Side-chain replacements in a minibinder against a DUF1795 domain-containing protein

A lone histidine sat among the strand residues of the binding site on the target, a DUF1795 domain-containing protein from Pseudomonadota. The site combined this stretch of sheet with helical residues and loops, and the binder, a helical protein of 75 residues, laid its first helix across it.

Target sequence: MRYHFQEGHIEAPDHVTDRTVHLLAPTPGTGEMTVAISKDLLEAGETPPEFLQRQLGDLSRQVAKFSRGEVQPATLGAPEQKIGGSKFTVSYKQQGRMVHHVQSLFLLPDGRTVLNLTFSLPVPFTEEHLRQVDGVLASFVLRQ

Starting binder sequence: SKTVVALLLYIIRQQVQRMLSRGGDSADPAELAEAARQYRALLVEGGDEDDEEGNAYVDELFAIARRVEERRRRQ

In silico complex, binder last:
Amino acid sequence: MRYHFQEGHIEAPDHVTDRTVHLLAPTPGTGEMTVAISKDLLEAGETPPEFLQRQLGDLSRQVAKFSRGEVQPATLGAPEQKIGGSKFTVSYKQQGRMVHHVQSLFLLPDGRTVLNLTFSLPVPFTEEHLRQVDGVLASFVLRQ
Amino acid sequence: SKTVVALLLYIIRQQVQRMLSRGGDSADPAELAEAARQYRALLVEGGDEDDEEGNAYVDELFAIARRVEERRRRQ
């Protein structure tokens, strides 16, 4: 099948799953957050709330000292073409250190693709960090 | 960096969670084993090859994959 990416396309095998993650790693010493962008597909007949519950349900059992903030509404893109979704904070212990994420999920207009933007810091997110997250989300422009 | 590795490990856990969402025996064992290999490779790259929790998680994923393969061979 023809697989398209930023630089072009290839003829890929027909029976594959696209597991691409776009990883934006900060320049060391700047204090910037790490950003990951990934995609999922809703299962047949699955609603966005059902997808969210499936994503959240098992992680609490898999990692030490897991804590999840309240799921909040989130907005992707500029006000005139915004896409509604959800975001929440996550923390857990890994290798003796606490890890902190903000995860956001947005159902794209095709009605099937869930876009994930996940932000990571080695410290808890402050209100200023959360404003920066919202700014990155607001900058989204859907490619036509 | 440690933050980058932690995020990638988190993403793999979410991918595995989706693979197992309808029961571990419904998962594709090859896909699950690949996720386990990727997780272990990231532990090594991050200098965390001694992480007992991470290695136990990897071992569990391989065990699930082997169990599904064995069940399919008996059928």

All structures and outcomes described here were computed, and none was measured in an experiment. Each design was made from the best sequence so far, called the parent sequence, and its replacements were carried forward only if it ranked higher.

Design 1. V4L+R22H was predicted to be neutral for binding. On the first helix, binder Val4 had rested against target Leu23 and Ala25, and leucine kept only Leu23. In the following loop, binder His22 offered target Glu43 a hydrogen bond in place of arginine's salt bridge. A new hydrogen bond from the backbone of binder Ala6 to target Tyr92 may have offset these losses.

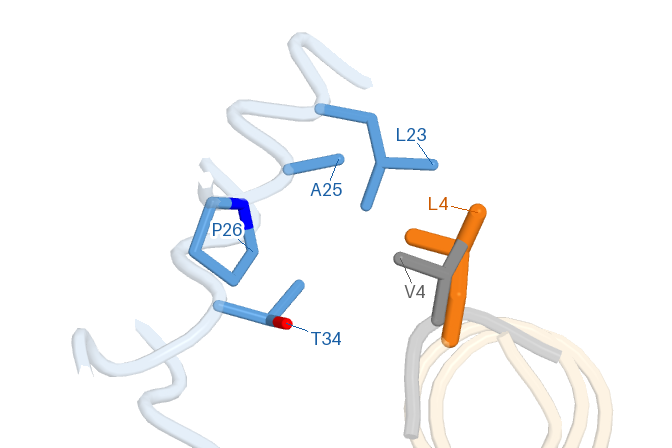
V4L beside target Leu23 and Ala25, with the old side chain gray, the new one orange and target residues blue. Dashes in these pictures mark polar contacts in a single prediction; the discussion ignores those that don't recur across predictions.

Design 2. Predicted binding after Y10E was weaker. Binder Tyr10, midway along the first helix, had lain against target Leu59, Val90, Tyr92 and His101 and hydrogen-bonded to Gln103. The variant could not be placed reliably, so its contacts were unknown, but a charged carboxylate probably suited this largely nonpolar patch less well than a ring.

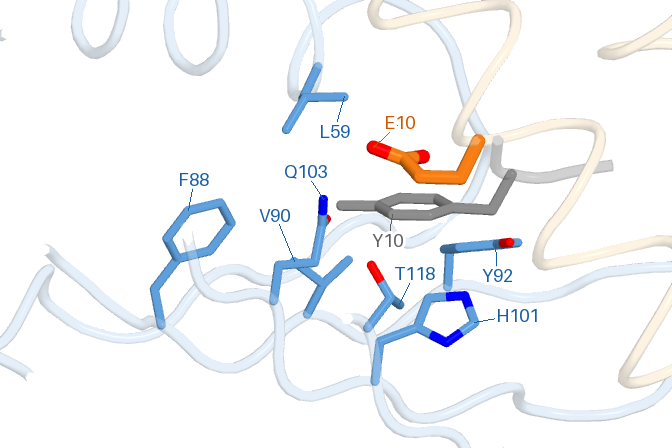
Y10E among target Leu59, Val90, Tyr92, His101 and Gln103.

Design 3. Relative to the parent sequence, R18D+S21R made a poorer predicted binder. Near the end of the first helix, binder Arg18 had formed a salt bridge with target Asp40, and binder Ser21 had touched target Arg54. No trustworthy arrangement emerged for the variant. Each replacement may have brought like charges together, though their effects could not be separated.

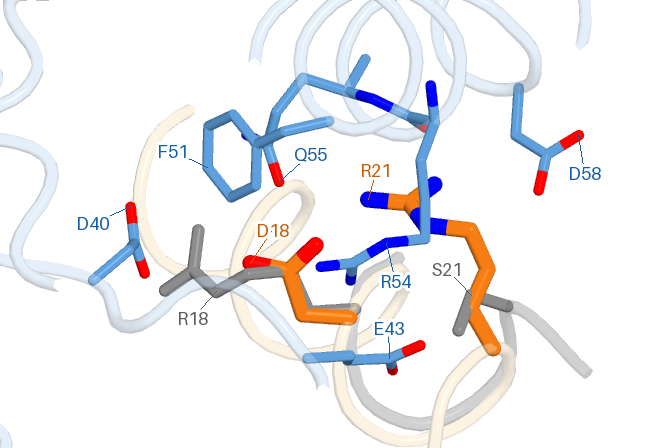
R18D+S21R laid onto the parent's pose, near target Asp40 and Arg54.

Design 4. The modelled complex of the Q15R variant was tighter than that of the parent sequence. On the first helix, binder Gln15 had only grazed target Arg19 and Val21, whereas arginine lay against Arg19 despite their shared charge. Binder Arg18 also gained contact with target Phe51 and a backbone hydrogen bond to target Arg54. These gains apparently outweighed the repulsion and some packing lost elsewhere, and Q15R was carried forward.

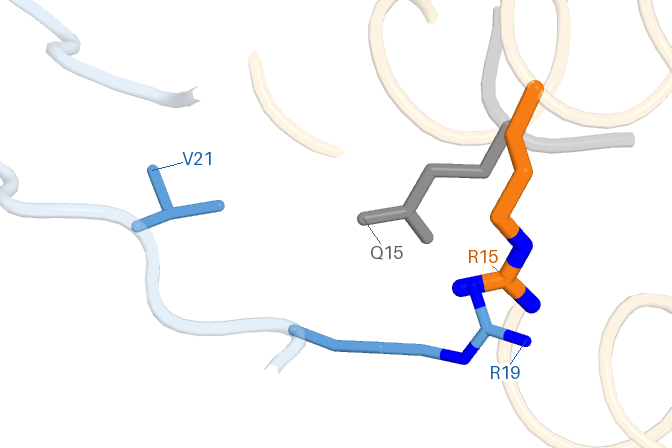
Q15R beside target Arg19 and Val21.

Design 5. Carrying A6L+I11L+Q38M, the binder was expected to attach less firmly. Binder Leu6 kept alanine's contact with target Val99 and added Gln94. Binder Ile11, however, had sat against target Val21, which leucine merely brushed, and on the second helix binder Met38 lost glutamine's faint contact with target Arg19. The altered branching at position 11 was a plausible cause, but it was not tested alone.

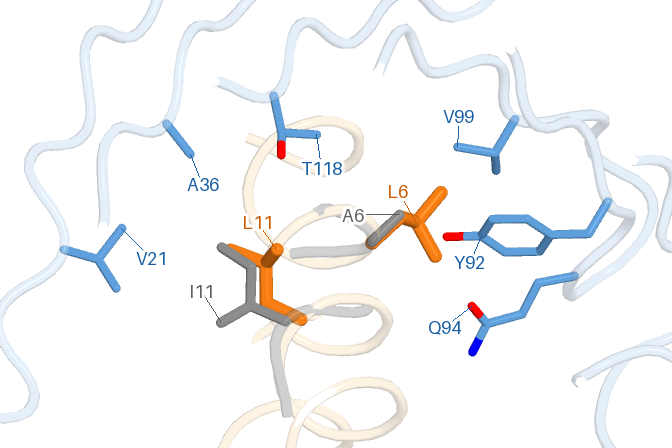
A6L+I11L with target Val21, Ala36, Gln94 and Val99.

Design 6. Consider R15M, which worsened predicted binding. Methionine still lay against target Arg19 and removed the pairing of like charges, so the local contacts did not explain the result. The cost may have arisen a helical turn away, where binder Arg18 lost its hold on target Phe51 and Gln55.

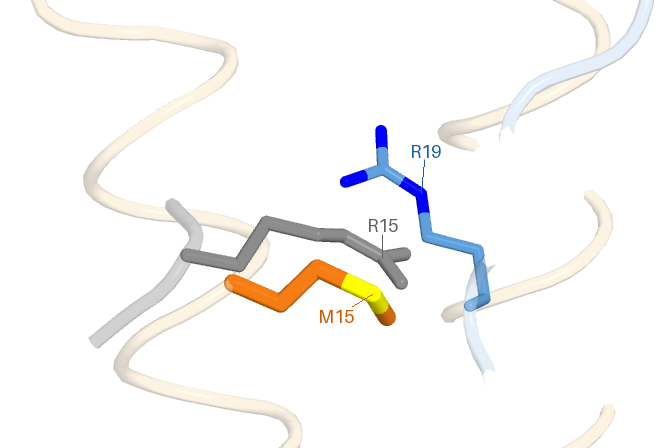
R15M next to target Arg19.

Design 7. R18F was a downgrade to computed binding. Binder Arg18 had combined packing with a salt bridge to target Asp40 and hydrogen bonds to target Arg54 and Gln55. Phenylalanine kept only the packing against target Phe51 and Arg54. The position seemed to need both parts of arginine, the hydrocarbon stem and the charged tip.

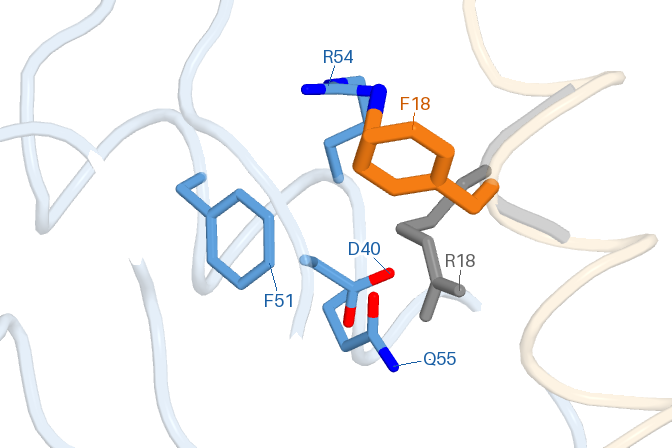
R18F among target Asp40, Phe51, Arg54 and Gln55.

Design 8. Predicted binding after Q14N was about the same. Binder Gln14, on the first helix, had touched target Gln55 and hydrogen-bonded to target Gln103. The shorter amide bonded to Gln55 instead, apparently an even exchange, although binder Glu31 also lost its salt bridge to target Arg19. The parent sequence kept glutamine.

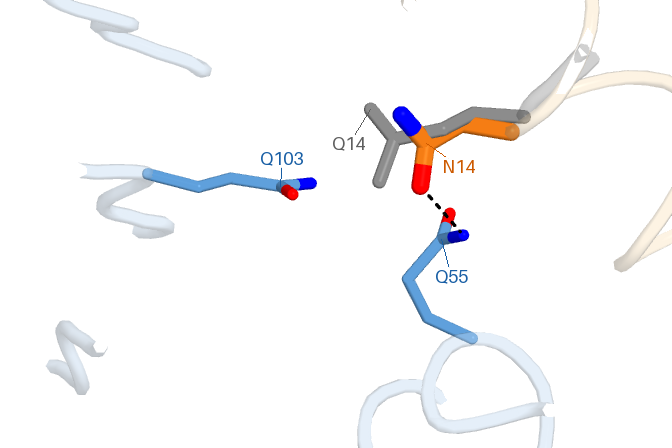
Q14N with target Gln55 and Gln103.

Design 9. Relative to the parent sequence, S21K gave a poorer binder in the prediction. Lysine preserved serine's contact with target Arg54 and added a hydrogen bond to the backbone of target Gln53, but binder Arg18 lost its bond to target Gln55 while gaining one to the Leu41 backbone. As in design 3, a long cation beside target Arg54 may have been unfavorable.

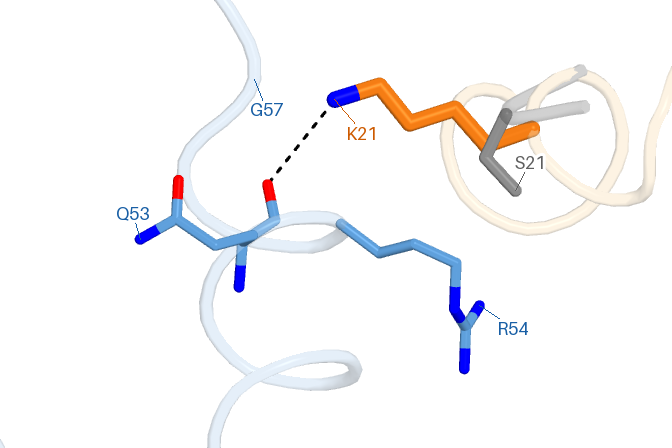
S21K near target Gln53, Arg54 and Gly57.

Design 10. The complex of the Q17F+D48I+D51A variant was computed to be less tight than the parent's. Binder Gln17, on the first helix, had touched only target Gly57, and phenylalanine spread over Arg54, Asp58 and Leu59 as well. In the binder loop before the third helix, Ile48 lost aspartate's hydrogen bond to target Gln95, and Ala51 lost contact with that same residue. The added packing seemingly did not repay these losses, though no single replacement could be blamed.

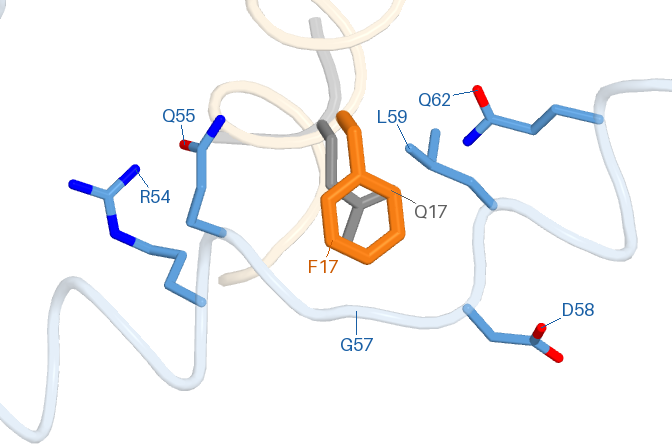
Q17F beside target Arg54, Gly57, Asp58 and Leu59.

Design 11. Carrying Q17S+Y39W+D48G, the binder was predicted to attach more firmly. Binder Ser17 traded glutamine's contact with target Gly57 for hydrogen bonds to the backbone of target Arg54 and Gln55, a close approach suited to a small hydroxyl side chain. Binder Trp39, on the second helix, only skimmed the target, as tyrosine had, and binder Gly48 gave up the hydrogen bond to target Gln95. No design isolated the source of the gain, and all three replacements entered the parent sequence.

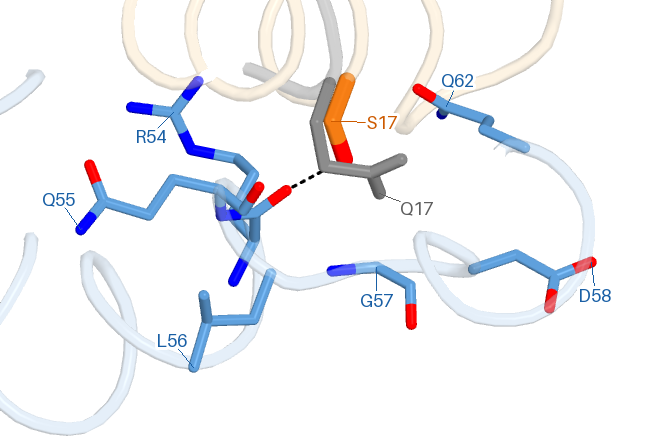
Q17S with target Arg54, Gln55 and Gly57.

Design 12. Consider L7V+Y10S, which lowered predicted affinity. Binder Leu7, on the first helix, had covered target Thr34, Ala36, His101, Thr118 and Ser120, but valine reached only Thr34. Binder Ser10 scarcely reached the patch that tyrosine had filled and made no bond to target Gln103. Shortening both side chains probably left the sheet poorly covered.

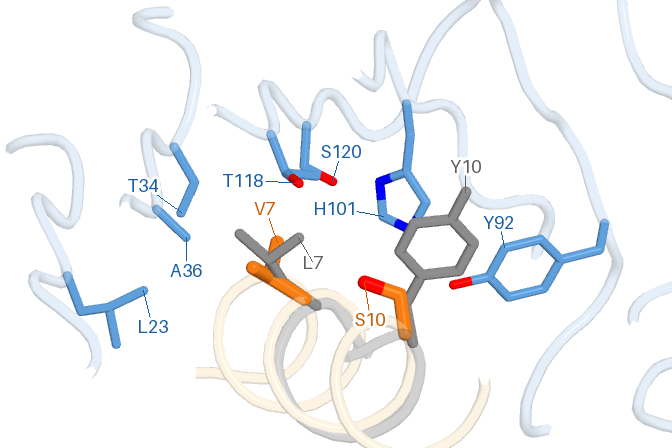
L7V+Y10S over target Thr34, Ala36, Tyr92, His101 and Thr118.

Design 13. L9Q amounted to a neutral replacement for modelled binding. Binder Leu9, on the first helix, had leaned on target Gln94, and glutamine hydrogen-bonded to it instead. Binder Arg13 lost its own bond to that residue, so one partner may simply have displaced another. The parent sequence was unchanged.

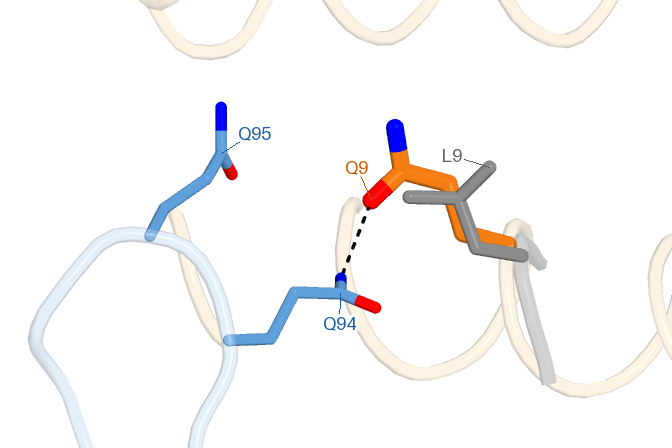
L9Q near target Gln94 and Gln95.

Design 14. Predicted binding after V4A+L9Q was stronger. Binder Gln9 again bonded to target Gln94, while binder Ala4 drew back from target Leu23, on which valine had rested. Binder Glu31 also regained its salt bridge to target Arg19. Since L9Q alone had been neutral, the gain seemed to depend on V4A, alone or in combination, although the local contacts did not show why. Both replacements were carried forward.

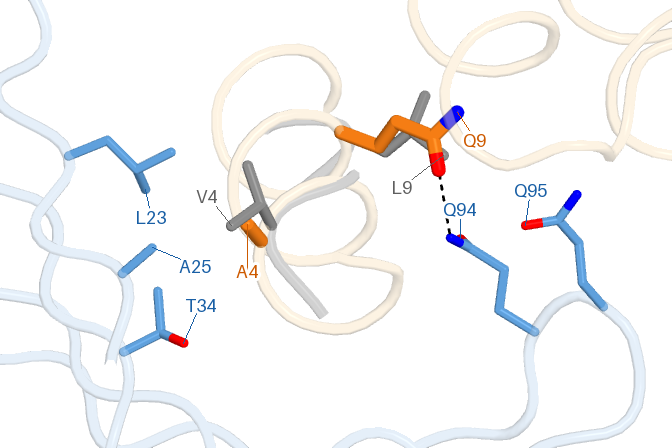
V4A+L9Q with target Leu23, Thr34, Gln94 and Gln95.

Design 15. Relative to the parent sequence, I11A made a far poorer predicted binder. Binder Ile11 had pressed against target Val21, whereas alanine made no lasting contact, and binder Leu8 also came away from target Leu23. Together with design 5, this suggested that isoleucine's bulk and shape mattered more than its modest contact implied, perhaps by shielding the nonpolar surface from water.

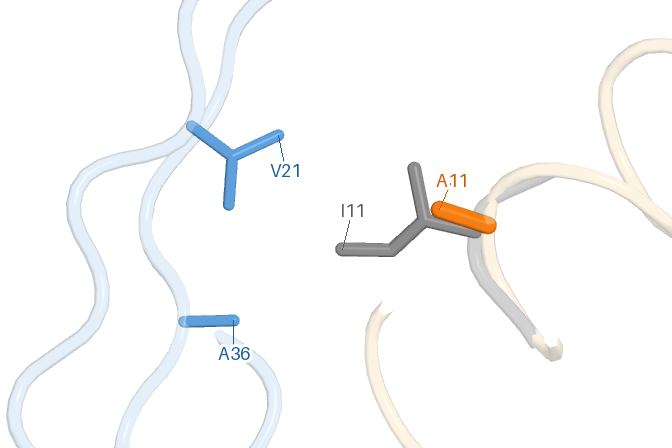
I11A beside target Val21 and Ala36.

Design 16. The modelled complex of the Y10Q variant was far less tight than the parent's. Glutamine still touched target Tyr92 and His101, but lost tyrosine's packing against Val90, Gln103 and Thr118 and its hydrogen bond to Gln103. Because this side chain was uncharged, the likeliest cost shared with designs 2 and 12 was the loss of the ring and its well-placed hydroxyl.

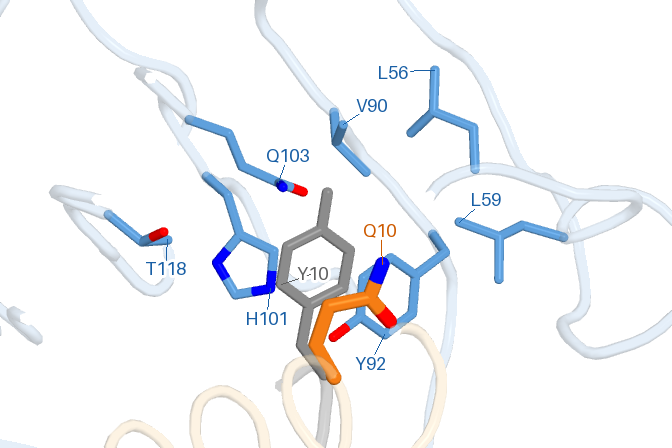
Y10Q among target Val90, Tyr92, His101, Gln103 and Thr118.

Design 17. Carrying G48D, the binder was expected to hold the target more firmly. The loop glycine had hardly met target Gln95, whereas the restored aspartate hydrogen-bonded to it and formed a salt bridge with target Arg97. A carboxylate appeared to complement this polar, positively charged edge, which hinted that design 11 had improved in spite of D48G. Asp48 was kept in the parent sequence.

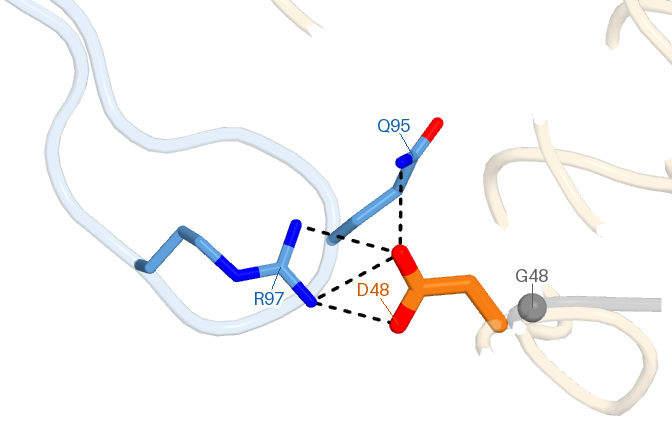
G48D with target Gln95 and Arg97.

Design 18. Consider E31Q, which left predicted binding about where it was. Binder Glu31, on the second helix, had formed a salt bridge with target Arg19, and glutamine retained only a glancing contact. The ion pair seemed to contribute little, as is common where water competes for the charges. The parent sequence kept glutamate.

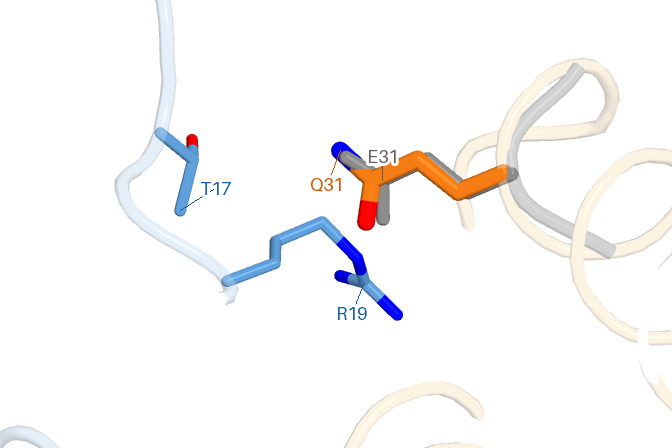
E31Q near target Thr17 and Arg19.

Design 19. L7F was a downgrade to predicted binding. Binder Leu7 had fitted against target Thr34, Val35, Ala36, His101, Thr118 and Ser120. Phenylalanine kept Ala36 and Thr118 but shifted toward target Val21 and Leu23. Binder Ile11 lost target Val21 and binder Tyr10 lost target Thr118, suggesting that the ring was too large and disturbed its neighbors.

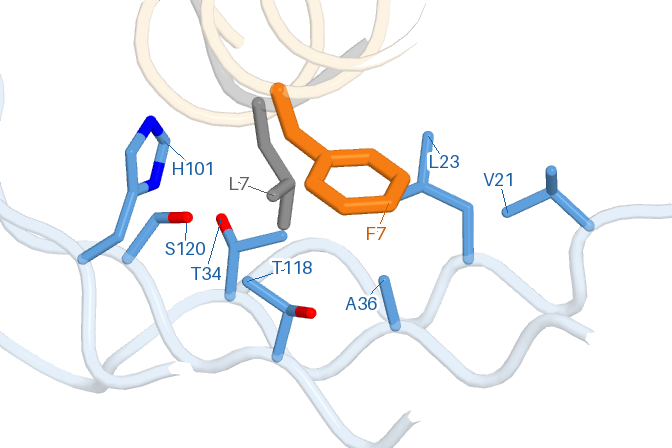
L7F among target Val21, Leu23, Ala36, His101 and Thr118.

Design 17 was the best of the series and was predicted to bind far better than the start, from which it differed by V4A+L9Q+Q15R+Q17S+Y39W. Its interface was modelled with confidence.

Final binder sequence: SKTAVALLQYIIRQRVSRMLSRGGDSADPAELAEAARQWRALLVEGGDEDDEEGNAYVDELFAIARRVEERRRRQ

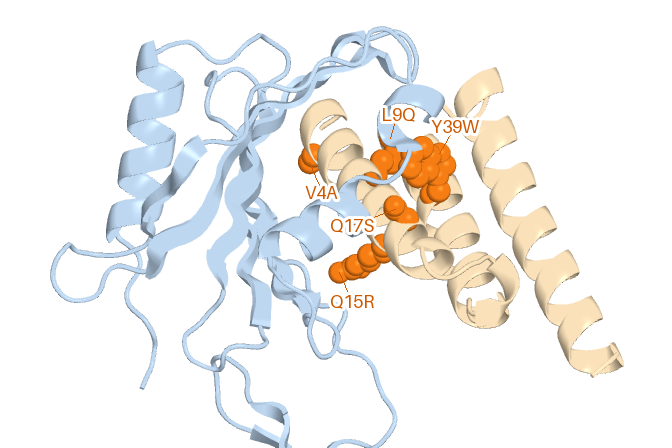
The final complex, with the target pale blue, the binder pale orange and side chains that differ from the start as orange spheres.

The predictions favored an interface carried by the binder's first helix, with three closely fitted side chains on the target's sheet and adjoining loop. These were a leucine at position 7 over target Ala36 and His101, a tyrosine at 10 reaching target Gln103, and an isoleucine at 11 against target Val21. Farther along, they favored arginine at 15 against target Arg19 and arginine at 18 paired with target Asp40. In the binder's loop, they preferred an aspartate at 48 facing target Gln95 and Arg97. Small side chains at binder positions 4 and 17 were favored only in combined replacements, while positions 9, 14, 22 and 31 tolerated the polar alternatives tried.

The predictions disfavored shrinking binder Tyr10 or Ile11, enlarging Leu7, removing the arginine at 15 or 18, and placing a long cation at 21 beside target Arg54. Added hydrophobic bulk and the removal of like charges were not dependable gains, and the favored side chains were those that fitted their own place while leaving their neighbors' main contacts intact.